# A Nanobody on a Helix-and-Strand Face: The DUF1902 Domain Protein of *Eremococcus coleocola*

The target is a DUF1902 domain-containing protein, and the binder is a nanobody that meets it through three loops, CDR1, CDR2 and CDR3. Every structure and every binding outcome described here was computed; none was measured.

Target sequence: MYYYFEKNKGKWHVKLDGKDKDLLDSFLQVEGASFADLIMDAIQEVKTSRQKSEFSGNTFSLNLDSNQALISDELGEQEIKLTSQDFISIFLFWSRLSRR

Starting nanobody: QVQLVESGGGLVQAGGSLTLSCVASGRSPIIIEEGWFRQAPGKEREFVAAIIWEDGFTNYADSVKGRFTISRDDAKNTVYLQMNSLKPEETAVYYCAAEYAVYSEDKVSFKMYWGQGTQVTVSS

Residues are numbered sequentially along each chain. In the starting model, CDR2 lay over the target's helices: F57 packed among V46, K47, I88 and neighbours, D55 engaged K47, I52 sat against Q85, I88 and S89, and E54 formed a salt bridge with R96. In CDR1, I32 packed on target F93, and E33 hydrogen-bonded to Q85 despite lying near the acidic D86. CDR3 ran beside a target strand, where D106 and V108 made backbone hydrogen bonds with K7 and F5. Next to them, V108 and F110 packed on the target's aromatic residues. This design was the first parent.

## F to L at 57, D to G at 106, V to A at 108

This mutant, with one mutation in CDR2 and two in CDR3, was predicted to bind far worse than the parent, which was kept. In the parent, F57 filled a site lined by V46, K47 and I88, D106 paired with K7 through its backbone, and V108 packed on F5, W12, F93 and L97. The mutant had no reliable predicted placement, so its contacts cannot be compared. All three mutations removed side-chain bulk, which may have weakened the packing, but their separate effects are unknown.

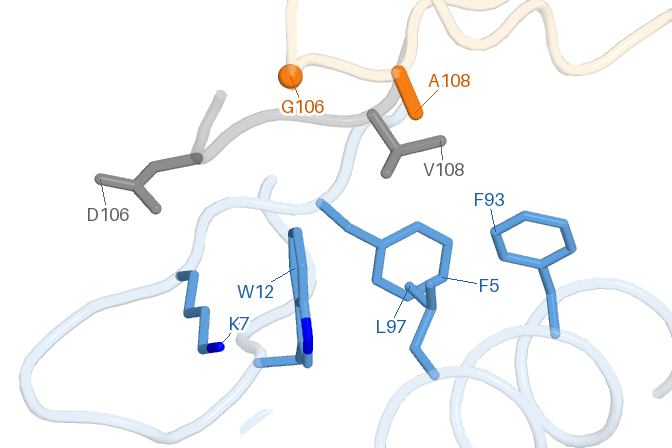
V to A at position 108 and D to G at position 106, laid onto the parent's pose, with the old side chains gray, the new ones orange and target residues F5, K7, W12, F93 and L97 blue. These views use one predicted model apiece and draw its polar contacts as dashes; the text goes by what most predictions agree on, which may be fewer bonds.

## E to D at 33, F to N at 57, D to S at 106

Here each of three contact residues changed, one in CDR1, one in CDR2 and one in CDR3. The mutant scored far below the parent in silico and was dropped. Parent E33 hydrogen-bonded to target Q85, and F57 packed on V46, K47 and I88 while its backbone also bonded to Q85. Again no dependable pose emerged. A plausible contributor is the small, polar asparagine, a poor substitute for an aromatic ring among greasy neighbours, though the mutations were not separated.

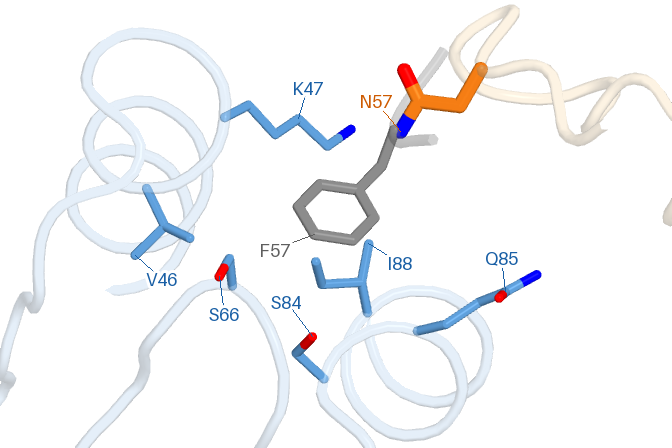
F to N at position 57, with target residues V46, K47, S66, S84, Q85 and I88.

## A to S at 50, E to Y at 54

Both mutations fell in CDR2, and the mutant underperformed the parent in silico, so the parent stood. Residue 50 made only slight contact with target Q85 before and after. Position 54 changed more: E54 had formed a salt bridge with R96, whereas Y54 packed on L92 instead. Losing that charge pair probably cost more than the new packing returned, although the serine's share is unresolved.

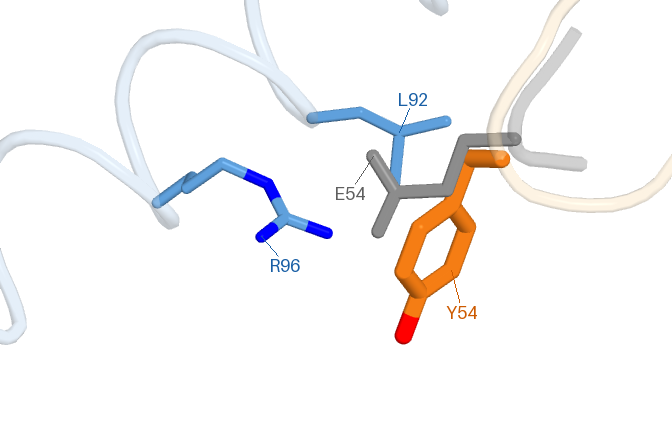
E to Y at position 54, with target residues L92 and R96.

## E to K at 99

This single CDR3 mutation was predicted to bind better than the parent, and the mutant became the new parent. E99 had only grazed target Y3; K99 packed against it. Lysine's long aliphatic stretch can lie well against an aromatic ring, which may explain the gain. Elsewhere, E33 gained a hydrogen bond to S89 but lost some packing on Q85.

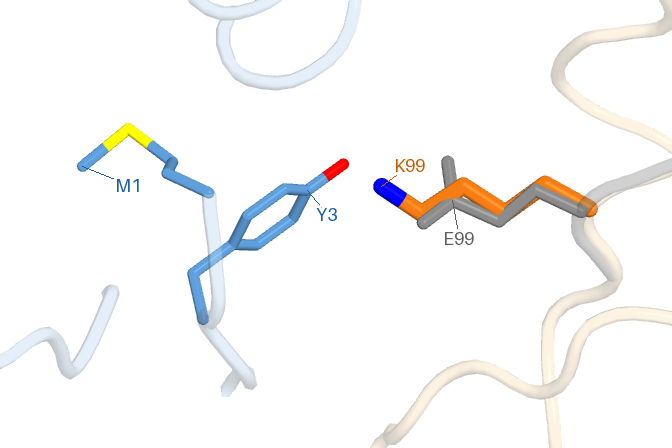
E to K at position 99, with target residues M1 and Y3.

## I to L at 31, E to D at 33, K to I at 99

Two CDR1 mutations joined one in CDR3, and the mutant scored far below the parent in silico; the parent was retained. Residue 31 had no steady target contact either way, and D33 kept both the hydrogen bond to S89 and the awkward closeness to D86. I99, however, lost K99's packing on Y3. That loss fits the direction of the result, but the contacts do not account for its size, especially as F110 gained a backbone bond with Y3.

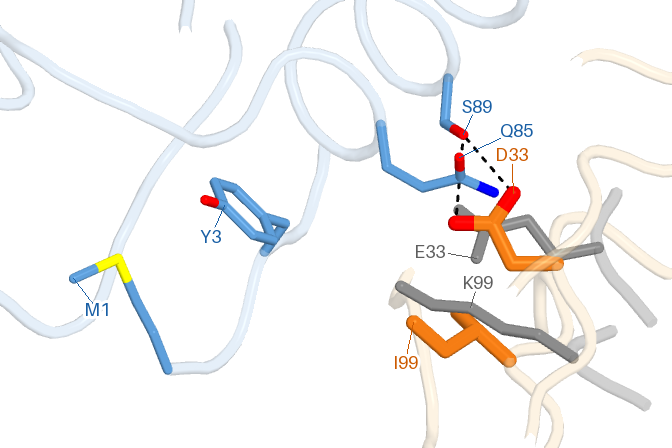
E to D at position 33 and K to I at position 99, with target residues M1, Y3, Q85 and S89.

## N to H at 59

Changing this CDR2 residue alone left the predicted binding about level with the parent's, and the parent was kept. N59 had brushed target Q85; H59 added light touches to S66 and N67. Such glancing contacts, made by one polar side chain or another, probably contribute little.

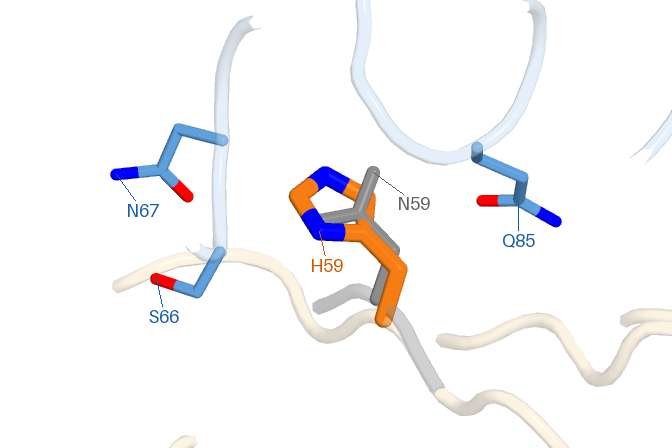
N to H at position 59, with target residues S66, N67 and Q85.

## D to Y at 55, Y to R at 103, F to S at 110

One CDR2 and two CDR3 mutations together gave a mutant predicted to bind far worse, and the parent remained. Y55 actually gained contacts, reaching M40, I43 and Q44 while keeping the backbone hydrogen bond to K47. R103, like Y103, touched the target only lightly. S110 lost all of F110's packing on Y3, F5 and F93. Replacing an aromatic side chain with a small polar one there is a likely cost, but blame cannot be assigned to it alone.

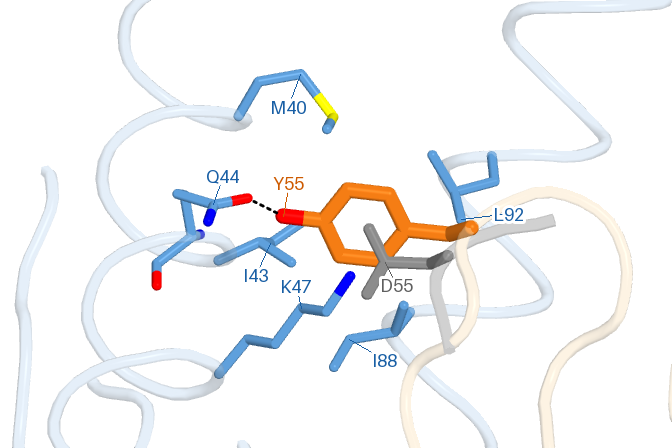
D to Y at position 55, with target residues M40, I43, Q44, K47, I88 and L92.

## V to F at 108

This lone CDR3 mutation scored about the same as the parent in silico, so the parent did not change. F108 kept the backbone hydrogen bond with F5 and the packing on W12, F93 and L97. Both side chains are hydrophobic, and the surroundings apparently accept either size without a clear benefit from the larger.

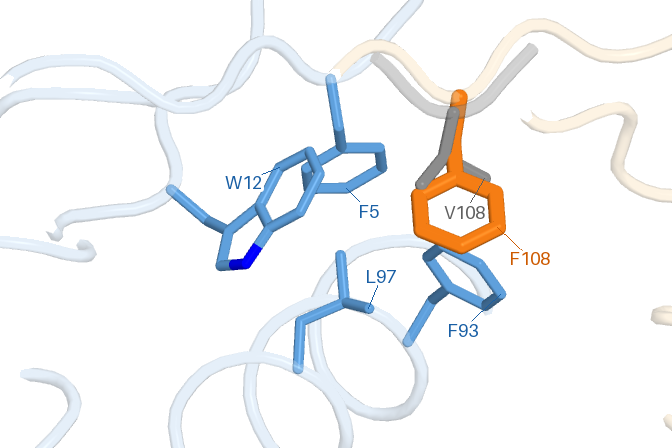
V to F at position 108, with target residues F5, W12, F93 and L97.

## N to E at 59, K to Y at 99, K to R at 107

With one mutation in CDR2 and two in CDR3, this mutant was predicted to bind far worse than the parent, which stayed in place. The parent's N59 only skimmed target Q85, while K99 packed on Y3 and K107 on Y4. The mutant's placement was too uncertain to read, and the parent's modest contacts at these positions do not explain so large a drop.

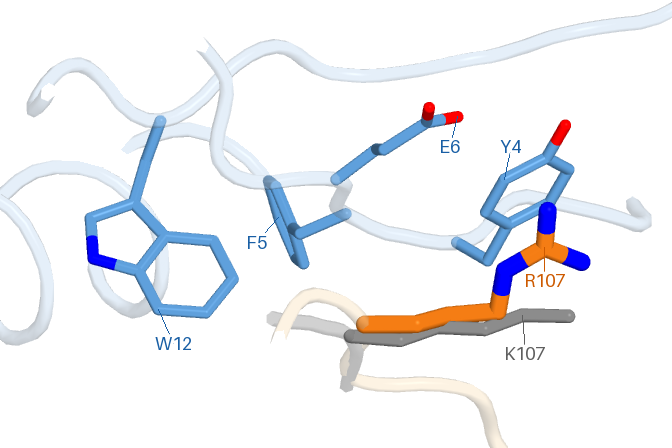
K to R at position 107, with target residues Y4, F5, E6 and W12.

## I to K at 52, V to T at 108

One hydrophobic residue in CDR2 and one in CDR3 became more polar, and the mutant scored far below the parent in silico. The parent was kept. I52 had packed on Q85 and I88, and V108 on W12, F93 and L97. No trustworthy pose was predicted for the mutant. Introducing a charge at 52 and polarity at 108 probably suited these largely hydrophobic surroundings poorly, but the two effects remain entangled.

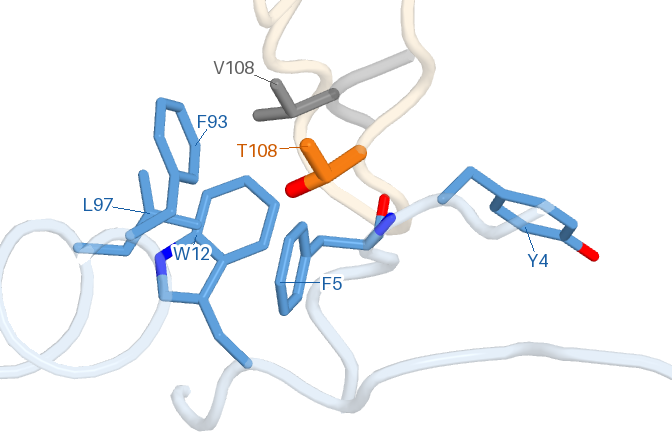
V to T at position 108, laid onto the parent's pose, with target residues Y4, F5, W12, F93 and L97.

## I to S at 52, T to Q at 58, Y to L at 103

Two CDR2 mutations and one in CDR3 produced a mutant that underperformed the parent in silico, leaving the parent in place. S52 lost I52's packing on Q85 and I88, consistent with a side chain too small and polar to replace it. Q58 still touched R50 lightly but no longer Q85, and L103 lost Y103's faint contacts with F93 and L97. Any of these may have contributed.

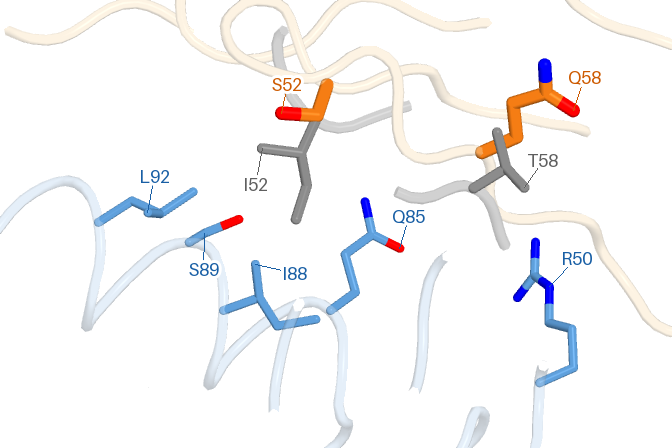
I to S at position 52 and T to Q at position 58, with target residues R50, Q85, I88, S89 and L92.

## D to N at 55, D to E at 106

This pair, one mutation in CDR2 and one in CDR3, was predicted to bind better than the parent, and the mutant took over as parent. N55 preserved the backbone hydrogen bond to K47 and the packing on L92; E106 likewise preserved its backbone bond and packing with K7. The one listed gain was E54 packing on L92. These nearly unchanged contacts do not explain the improvement or divide the credit.

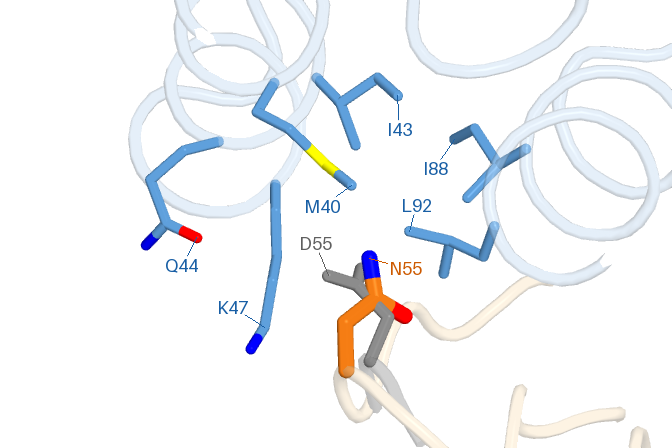
D to N at position 55, with target residues M40, I43, Q44, K47, I88 and L92.

## A to Q at 50, E to L at 54, N to H at 59

All three mutations lay in CDR2, and the mutant was predicted to bind worse, so the parent was retained. Q50 gained packing on target Q85, and H59 added a hydrogen bond to it. L54 packed on L92, F93 and R96 but gave up E54's salt bridge with R96. Losing that charge pair is a reasonable partial explanation; N55 also lost its backbone bond to K47.

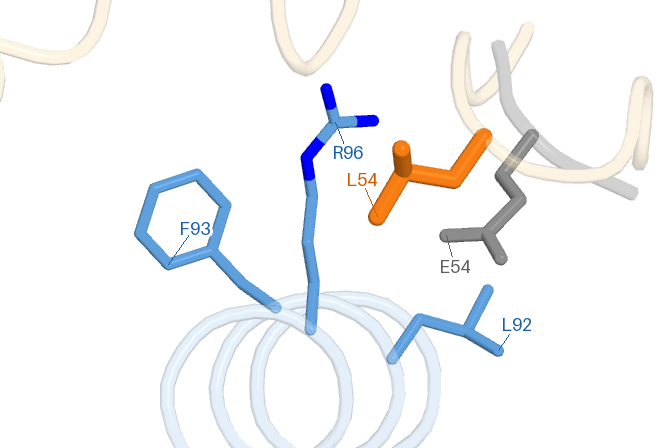
E to L at position 54, with target residues L92, F93 and R96.

## I to E at 30, N to V at 59, S to V at 109

Mutations in CDR1, CDR2 and CDR3 combined in a mutant that outperformed the parent in silico and replaced it. I30 had no steady target contact, whereas E30 formed a salt bridge with R96, joining E54 there. V59 kept N59's packing on Q85, and V109 touched Y4 as lightly as S109 had. The new charge pair is the clearest candidate for the gain, though the valines may have helped.

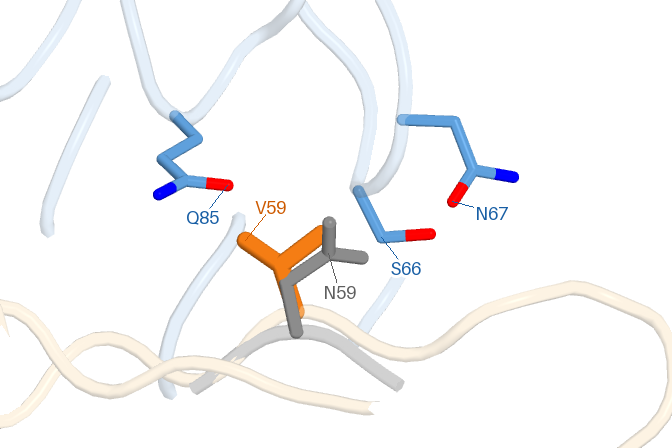
N to V at position 59, with target residues S66, N67 and Q85.

## I to R at 52, N to R at 55, F to L at 57

Three neighbouring CDR2 residues changed, and the mutant scored far below the parent in silico; the parent was kept. R52 lost the packing on Q85 and I88, R55 lost the backbone hydrogen bond to K47, and L57 packed on K47 alone, without V46, S84 or I88. Two added positive charges close to K47 may have been unfavourable, but the whole loop's contacts had thinned.

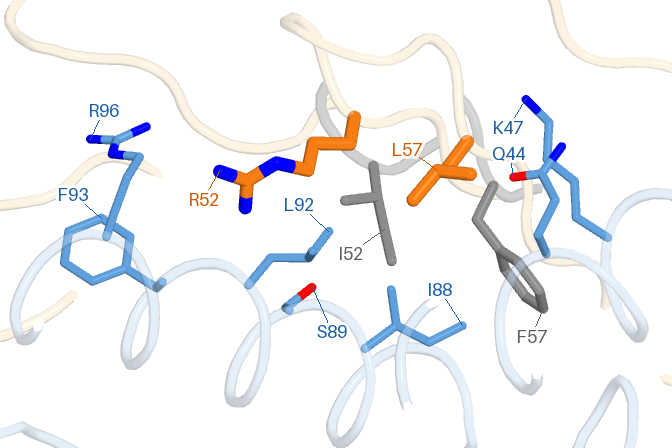
F to L at position 57 and I to R at position 52, with target residues Q44, K47, I88, S89, L92, F93 and R96.

## N to W at 55

This single CDR2 mutation was predicted to bind far worse than the parent, which was retained. W55 kept the backbone hydrogen bond to K47 and the packing on L92, and even reached M40 and Q44. E54, however, lost its packing on L92. The indole's bulk may have disturbed the neighbouring fit, but the contacts only hint at so large a loss.

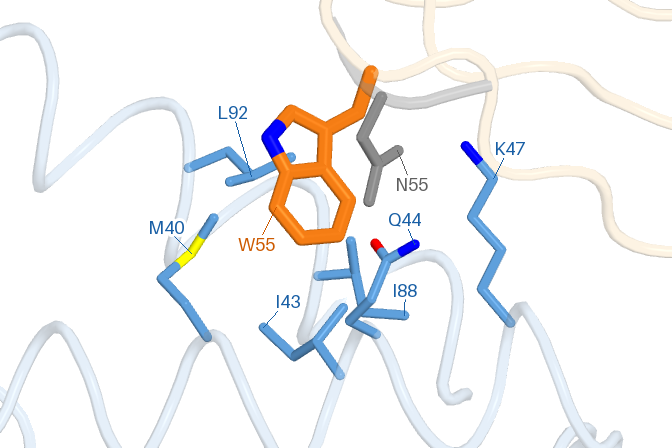
N to W at position 55, with target residues M40, I43, Q44, K47, I88 and L92.

## The final design

The last parent was the best design overall, and it was predicted to bind far better than the starting nanobody. It carried E30, N55, V59, K99, E106 and V109.

Final nanobody: QVQLVESGGGLVQAGGSLTLSCVASGRSPEIIEEGWFRQAPGKEREFVAAIIWENGFTVYADSVKGRFTISRDDAKNTVYLQMNSLKPEETAVYYCAAKYAVYSEEKVVFKMYWGQGTQVTVSS

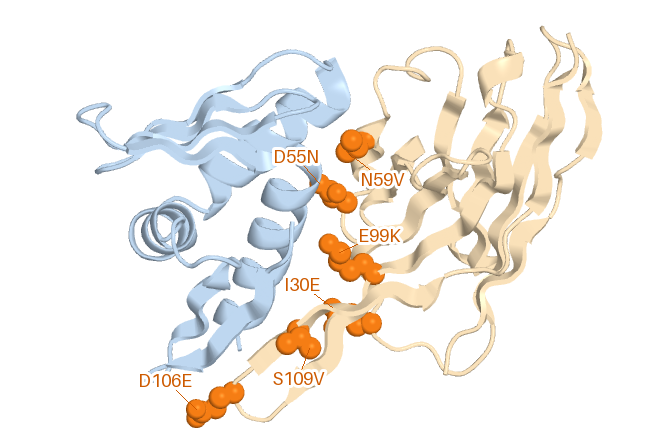
The whole final complex, with the target pale blue, the binder pale orange and the side chains that differ from the start shown as orange spheres.

## What this target wants from a binder

The predictions favor acidic side chains facing target R96. E54 held that salt bridge throughout the line of parents, and both mutants that lost it scored lower, although position 50 changed each time. E30 added a second such pair in an improved mutant.

They also favor hydrophobic side chains at binder positions 52, 57, 108 and 110. I52 and F57 serve the helical surface around Q85, I88 and, for F57, K47; V108 and F110 serve the aromatic patch of F5 and F93. At 108, phenylalanine alone did as well as valine. Smaller or more polar replacements at these four positions appeared only in mutants that scored lower, always alongside other mutations, so the cost of each is uncertain.

Position 55 favors a compact residue. Asparagine arrived with an improvement shared with E106, while tryptophan alone was strongly unfavorable despite reaching more of the target. More contacts did not guarantee a better prediction. At 99, lysine against Y3 was a gain on its own; isoleucine and tyrosine appeared only in much poorer combinations.

Position 59 looks more forgiving: histidine alone changed little, and valine sat within an improved mutant. At 106, the backbone pairing with K7 is worth preserving. Glutamate kept it in an improved pair, whereas glycine and serine occurred only in mutants without a reliable pose. Overall, the predictions advise against stripping hydrophobic bulk from the core contacts, breaking the R96 charge pairs or crowding position 55.